Client: The target is a bacterial winged helix-turn-helix transcriptional regulator.

Its sequence: METLEGKWKFAIIYELLKKDCFRFKELERQIEGITPRMLIKELKALEKSDIISRKQYPTIPPKVEYALTKHGATLQPIMNVMHDWGKLHLDRKKKK

The starting nanobody: EVQLVESGGGVVQPGGSLRLSCAASGFTLSDYGGYWYRQAAGIERELIASIEDDGSTKYVDSVKGRFTISRDNSENTMYLQMNSLRAEDTGLYYCATIALTDDKEYTVWGQGTLVTVSS

Structure prediction before any mutation:
Amino acid sequence: METLEGKWKFAIIYELLKKDCFRFKELERQIEGITPRMLIKELKALEKSDIISRKQYPTIPPKVEYALTKHGATLQPIMNVMHDWGKLHLDRKKKK
Amino acid sequence: EVQLVESGGGVVQPGGSLRLSCAASGFTLSDYGGYWYRQAAGIERELIASIEDDGSTKYVDSVKGRFTISRDNSENTMYLQMNSLRAEDTGLYYCATIALTDDKEYTVWGQGTLVTVSS
């Protein structure tokens, strides 16, 4: 539970479940309201917990890609349940 | 401040050796991959050697067996040992990595160190 604590970790994992890999600026664009400082902090924490990988490639110029690890990908069912419950909760708030 | 500073370039005869150094400051080099690039006159900059954060190394065919990339974590420095130098190895040598500061992710380049193999 504490491993996923924080507003931004869920959003980051959710984006990374959508496709194979992201660059830093792509993640920043997809997560509304996150600052570069907050994104860096959360990416470091997720990497330390082995939920994401940071792969550096020697292209010209060099590039970095972020992706879920195999361990991180096992969060898919948990993220699905949280997403579904959140949708049900929001639907209850919209009733007249 | 995040920096990479190359040193060790110079003039050497064919068959000679040089050791280039790439000193990092403002970040821990071993947390990232490190790369050596070179640029000859009139040619685009090319990757020649890489060392990953796990210590694994790769080389382009033109330098394989002659060049060795390494790093010394206690000195926060990466090296390129260049043996059996040839005229075609002449050029400006750059080290690079991608650094992650508290508020920025960006490519760090050194200023370059010149290697001249002359005969």

Consultant: Every structure and binding effect discussed here is a computational prediction, not a measurement.

Client: The first trial is G33A in the binder's CDR1, numbering sequentially along each chain. The start has no reliable pose, so Gly33's contacts are unknown. Should I expect G33A to boost binding?

Consultant: Yes, a boost is predicted. Ala33 rests against target Gln56 and makes a backbone hydrogen bond to it. Alanine is less flexible than glycine, which may steady the loop. This variant becomes the current lead.

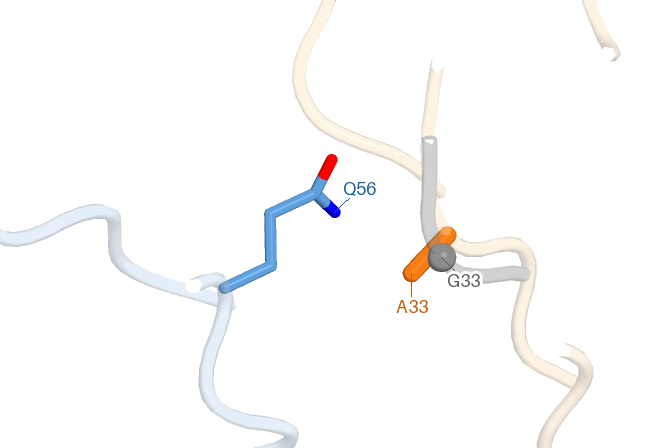
G33A beside target Gln56, with the old side chain gray, the new one orange and target residues blue. Here and below, any dashes link polar atoms that lie close in one sampled model; the text counts only contacts that most of the models share.

Client: In the binder's CDR3, Thr101 just brushes target Ile40. Does T101D strengthen binding to the target?

Consultant: No, predicted binding gets weaker. No dependable pose emerges, so there are no contacts to explain why. Thr101 stays.

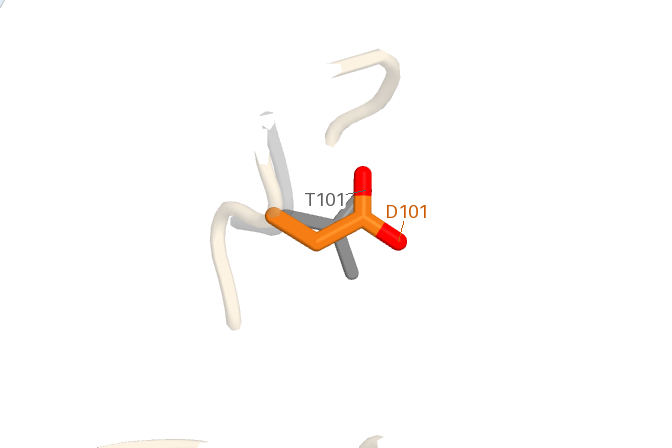
T101D, with no target residue near enough to show.

Client: Binder Ile98, also in CDR3, makes a backbone hydrogen bond to target Arg54 and lies against Pro62, Lys63 and Val64. Does I98V strengthen or weaken the complex?

Consultant: It strengthens the modelled complex greatly and joins the current lead. Val98 keeps those contacts and adds target Gln56. Binder Tyr35 now meets target Gln56 and Tyr57, hydrogen bonding to the latter's backbone, while binder Glu105 and Thr107 leave target Val64 and Pro62. Losing one carbon may let the binder settle closer to the target's strands.

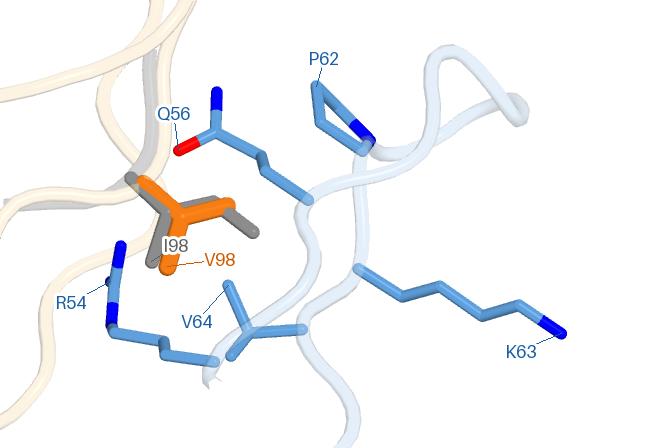
I98V with target Arg54, Gln56, Pro62, Lys63 and Val64.

Client: Leu100 in CDR3 sits against target Phe24, Ile40 and Lys44, all in helices. What happens to binding if we go with L100F?

Consultant: It is predicted to get weaker. Phe100 has the same partners, and binder Glu105 and Thr107 regain target Val64 and Pro62, so the contacts don't explain the decline. Perhaps a rigid ring fits this patch less comfortably than leucine.

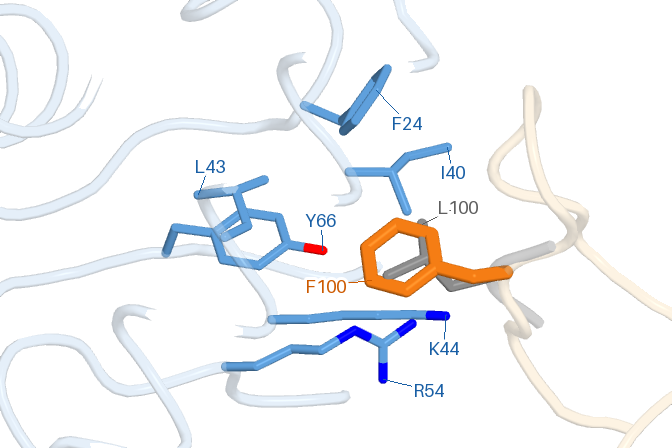
L100F among target residues including Phe24, Ile40 and Lys44.

Client: Tyr106 in CDR3 makes no lasting contact with the target. Should I expect Y106E to boost binding?

Consultant: Yes, expect a boost, and the current lead takes on this mutation. Glu106 has no lasting contact either, so the effect is probably indirect. Binder Val98 gains a backbone hydrogen bond to target Gln56 while leaving Lys63, and binder Leu100 and Glu105 settle against target Arg54 and Val64, respectively.

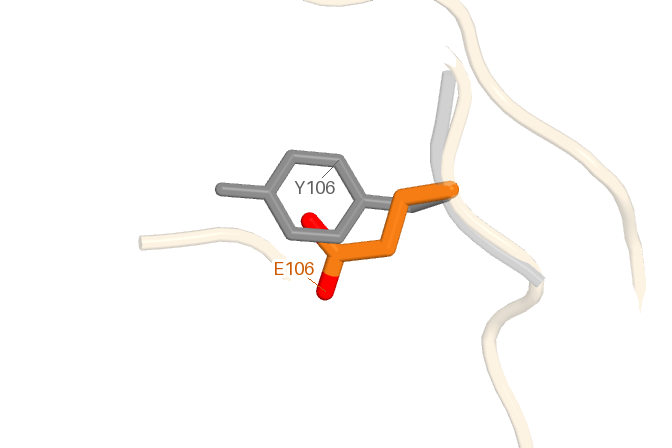
Y106E, with no target residue within drawing range.

Client: Ala99 in CDR3 grazes target Arg54. Does A99Q strengthen binding?

Consultant: No, computed binding gets much weaker, and the binder can no longer be placed with confidence. A longer side chain between binder Val98 and Leu100 might disrupt their fit, but that is conjecture.

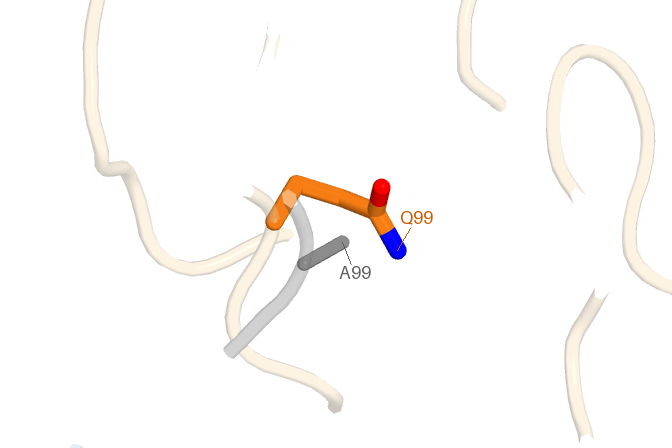
A99Q, with no target residue close enough to appear.

Client: In the current lead, Tyr35 of CDR1 hydrogen bonds to the backbone of target Gln56 and lies across Gln56, Tyr57, Pro58 and Pro62. Does Y35L strengthen or weaken the complex?

Consultant: It weakens the predicted complex. Leu35 retains only Pro62. Binder Thr97 loses its hydrogen bond to target Gln56, binder Leu100 trades target Arg54 for Phe24, and binder Thr107 picks up target Pro62. The site seems to need tyrosine's broad ring, its hydroxyl or both.

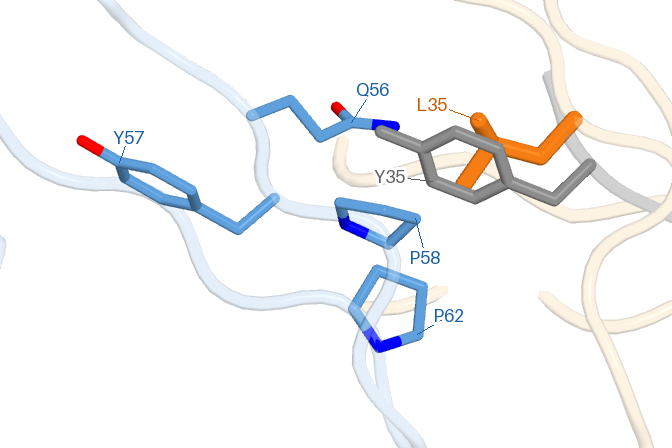
Y35L with target Gln56, Tyr57, Pro58 and Pro62.

Client: Asp102 in CDR3 has only glancing contact with target Arg37 and Ile40. What happens to binding if we go with D102E?

Consultant: Nothing really; predicted binding is roughly unchanged, so Asp102 stays. The longer Glu102 forms a salt bridge with target Arg37, but competition from water may leave little net benefit.

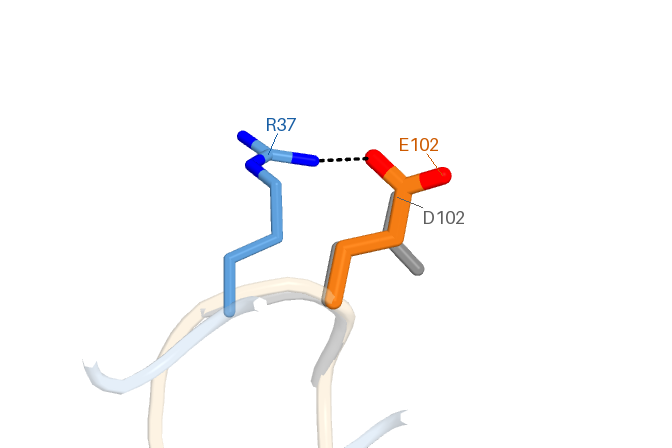
D102E beside target Arg37.

Client: Tyr32 in CDR1 leans on target Arg54. Should I expect Y32W to boost binding?

Consultant: No, expect a decline. Trp32 still meets Arg54, binder Asp31 and Asp53 gain hydrogen bonds to target Arg54 and Gln56, and binder Val98 regains target Lys63. However, binder Tyr35 loses its hold on target Gln56 and Tyr57. The larger ring may shift CDR1 away from more valuable contacts.

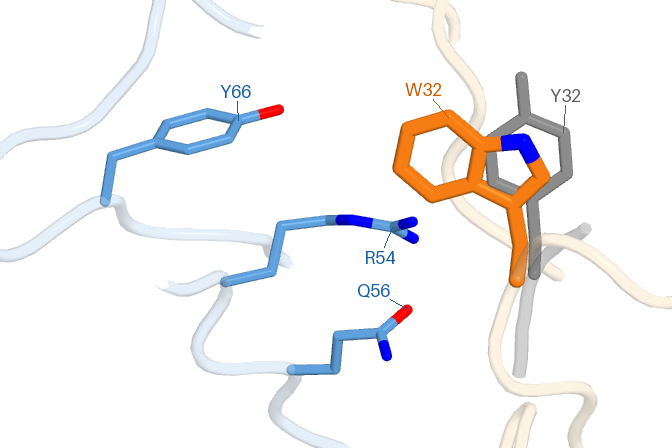
Y32W with target Arg54, Gln56 and Tyr66.

Client: Lys104 in CDR3 skims target Ile40. Does K104R strengthen binding?

Consultant: No, modelled binding stays about the same, and the current lead keeps lysine. Arg104 skims Ile40 too, so a similar charge and reach probably leave little changed.

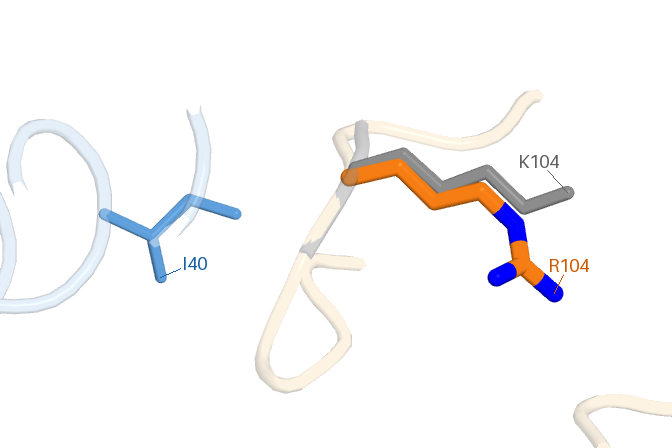
K104R near target Ile40.

Client: K104I replaces that same lysine, with its faint contact to target Ile40, with a hydrophobic residue. Does it strengthen or weaken the complex?

Consultant: It weakens it, by prediction. Ile104 still scarcely reaches Ile40, though binder Asp103 gains a salt bridge with target Arg37. The contacts give no clear cause; since arginine is tolerated, the position may prefer a long, positively charged side chain.

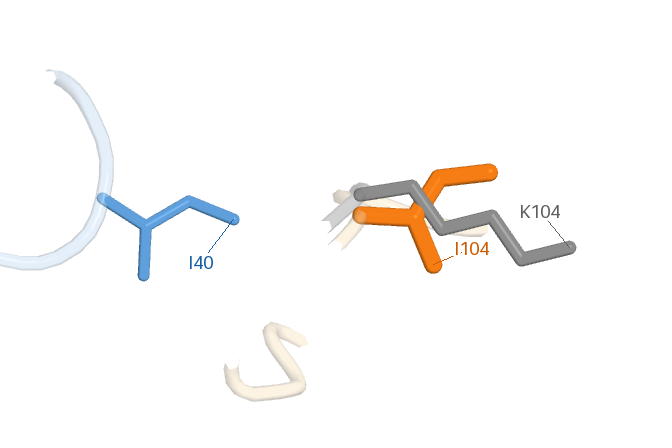
K104I near target Ile40.

Client: Glu105 in CDR3 forms a salt bridge with target Arg54, hydrogen bonds to Tyr66 and rests against Phe24 and Val64. What happens to binding if we go with E105Y?

Consultant: Predicted binding gets far weaker, with no trustworthy pose left. Tyrosine removes the charge that pairs with Arg54, and its ring may be too bulky for the site.

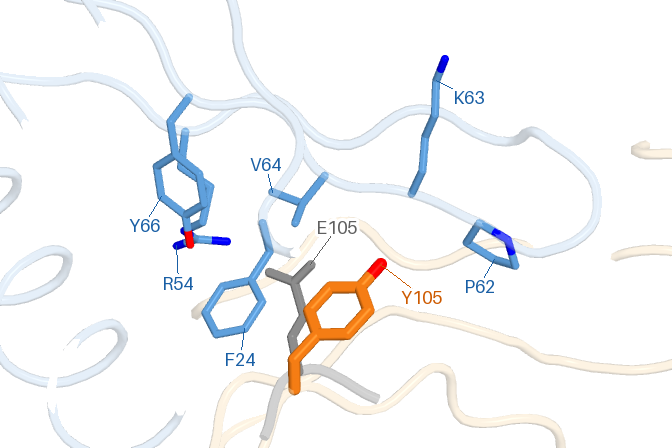
E105Y among target residues including Phe24, Arg54, Val64 and Tyr66.

Client: Asp103 in CDR3 lightly brushes target Pro36, Arg37 and Ile40. Should I expect D103W to boost binding?

Consultant: No, a decline is expected. Trp103 lies against Arg37, binder Leu100 meets target Phe24, and binder Asp102 forms a salt bridge with target Lys44. Those gains don't account for the result; aspartate may simply suit the loop's shape better.

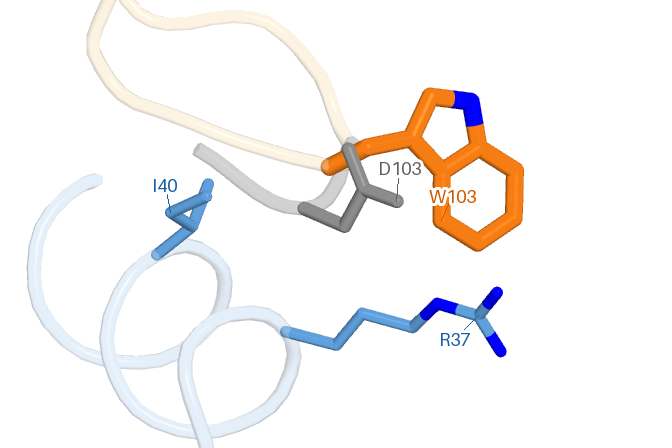
D103W with target Arg37 and Ile40.

Client: Thr97, at the base of CDR3, hydrogen bonds to target Gln56. Does T97N strengthen binding?

Consultant: No, binding is predicted to weaken sharply. Asn97 holds no stable target contact, and binder Tyr35 loses target Gln56 and Tyr57. Binder Asp31 and Asp53 engage target Arg54, and binder Tyr32 reaches target Val64, without making up the loss. Threonine's short, branched shape probably places its hydroxyl well for Gln56.

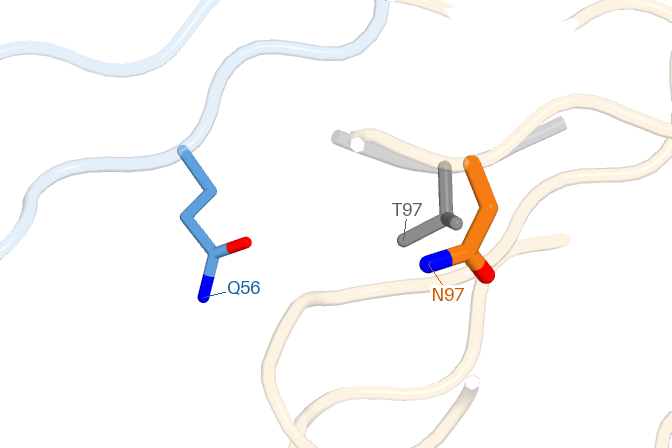
T97N beside target Gln56.

Client: Back in CDR1, Ala33 touches target Gln56 and makes a backbone hydrogen bond to it. Does A33S strengthen or weaken the complex?

Consultant: It does neither in the predictions, so Ala33 stays. Ser33 preserves both interactions, suggesting that either small side chain can supply the restraint glycine lacks.

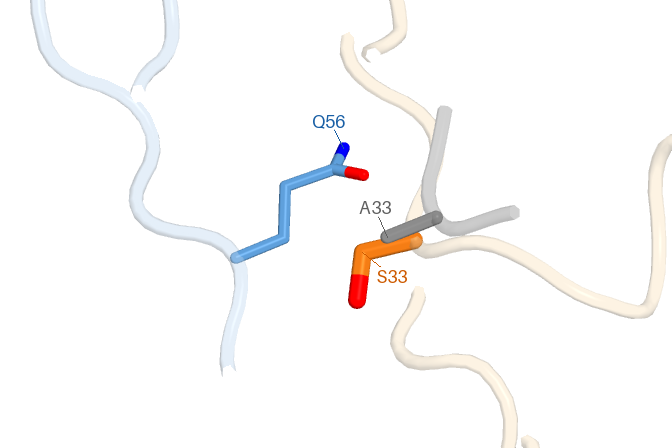
A33S beside target Gln56.

Client: E105D shortens binder Glu105, which pairs with target Arg54 and contacts Phe24, Val64 and Tyr66. What happens to binding if we go with it?

Consultant: Computed binding gets weaker. Asp105 keeps the salt bridge, the Tyr66 hydrogen bond and Val64, but misses Phe24. Binder Tyr35 and Val98 lose their hydrogen bonds to target Gln56, despite new contacts elsewhere with target Arg37, Pro62 and Lys63. Reaching Arg54 with a shorter acid may pull the binder out of position.

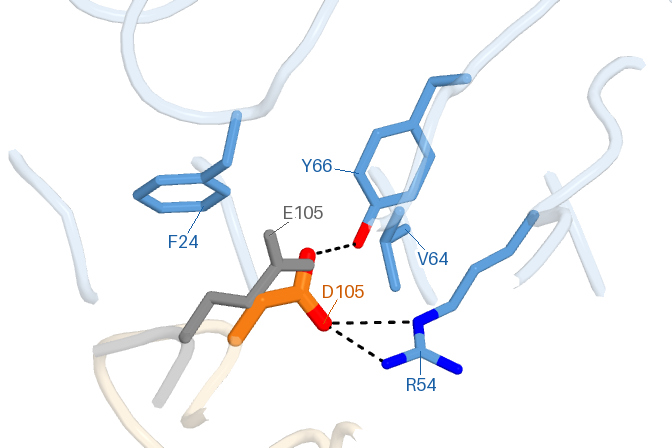
E105D with target Phe24, Arg54, Val64 and Tyr66.

Client: Binder Asp102 still grazes target Arg37 and Ile40. Should I expect D102Y to boost binding?

Consultant: No, expect no real change, and the current lead stands. Tyr102 lies against Arg37 and hydrogen bonds to it. As with glutamate, engaging that arginine appears to add little.

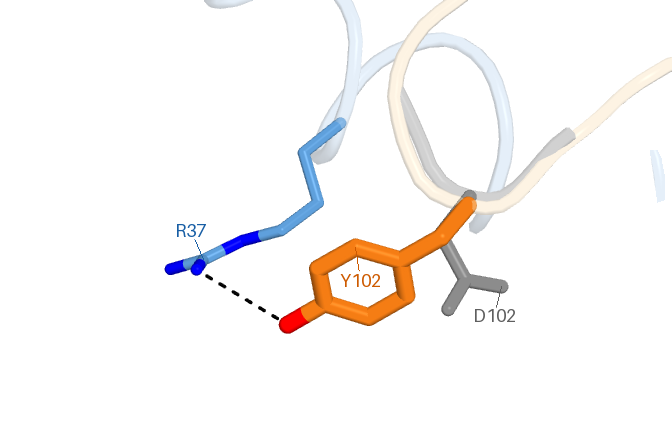
D102Y beside target Arg37.

Client: Binder Thr101 makes only slight contact with target Ile40. Does T101Y strengthen binding?

Consultant: No, modelled binding gets weaker. Tyr101 hardly reaches Ile40 either, while binder Leu100 swaps target Arg54 for Phe24 and binder Thr107 meets target Pro62. Since aspartate also fares worse here, threonine may help shape the loop.

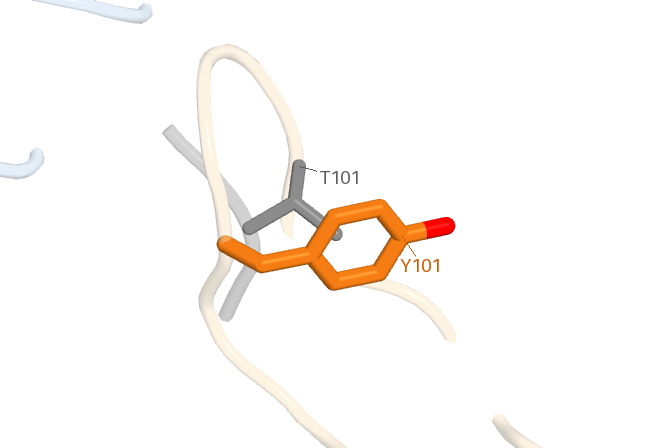
T101Y, with no target residue near enough to show.

Client: Which design comes out best overall?

Consultant: The one carrying G33A+I98V+Y106E. It is predicted to bind far better than the start, with moderate confidence in its modelled interface.

Its sequence: EVQLVESGGGVVQPGGSLRLSCAASGFTLSDYAGYWYRQAAGIERELIASIEDDGSTKYVDSVKGRFTISRDNSENTMYLQMNSLRAEDTGLYYCATVALTDDKEETVWGQGTLVTVSS

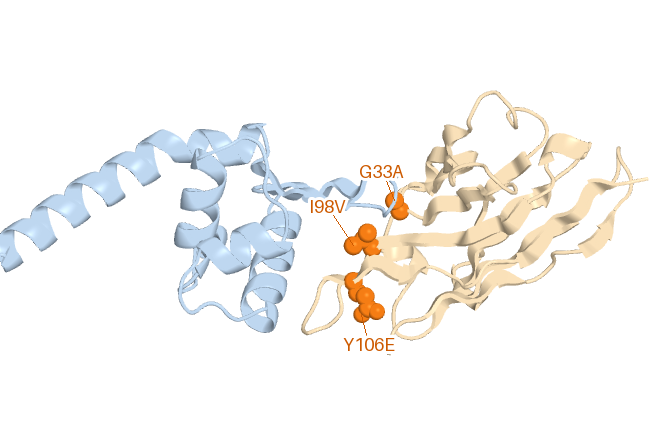
The whole final complex, with the target pale blue, the binder pale orange and the G33A+I98V+Y106E side chains as orange spheres.

Client: What does this target want from a binder?

Consultant: The predictions favor a close fit to its strands and loop from Arg54 to Tyr66, centred on Gln56. On the binder, that means alanine or serine at 33, tyrosine at 32 and 35, threonine at 97, and a compact valine at 98, whose backbone hydrogen bonds to target Arg54 and Gln56. Binder Glu105 supplies both negative charge and reach, while Leu100 offers an aliphatic side chain to target Ile40 and Lys44. The binder's framework residues Tyr37, Leu47 and Trp109 cover the target's Pro58 to Pro62 loop, though no trial tests them.

The predictions disfavor glycine at binder position 33, larger rings or side chains at 32, 98, 99 and 100, and the replacements tried for Thr101 and Asp103. They prefer a positive residue over isoleucine at 104 and glutamate over tyrosine at 106, while 102 is tolerant. Added contacts with target Arg37 bring no predicted gain, and mutations that cost the binder its hydrogen bonds to target Gln56 are best avoided.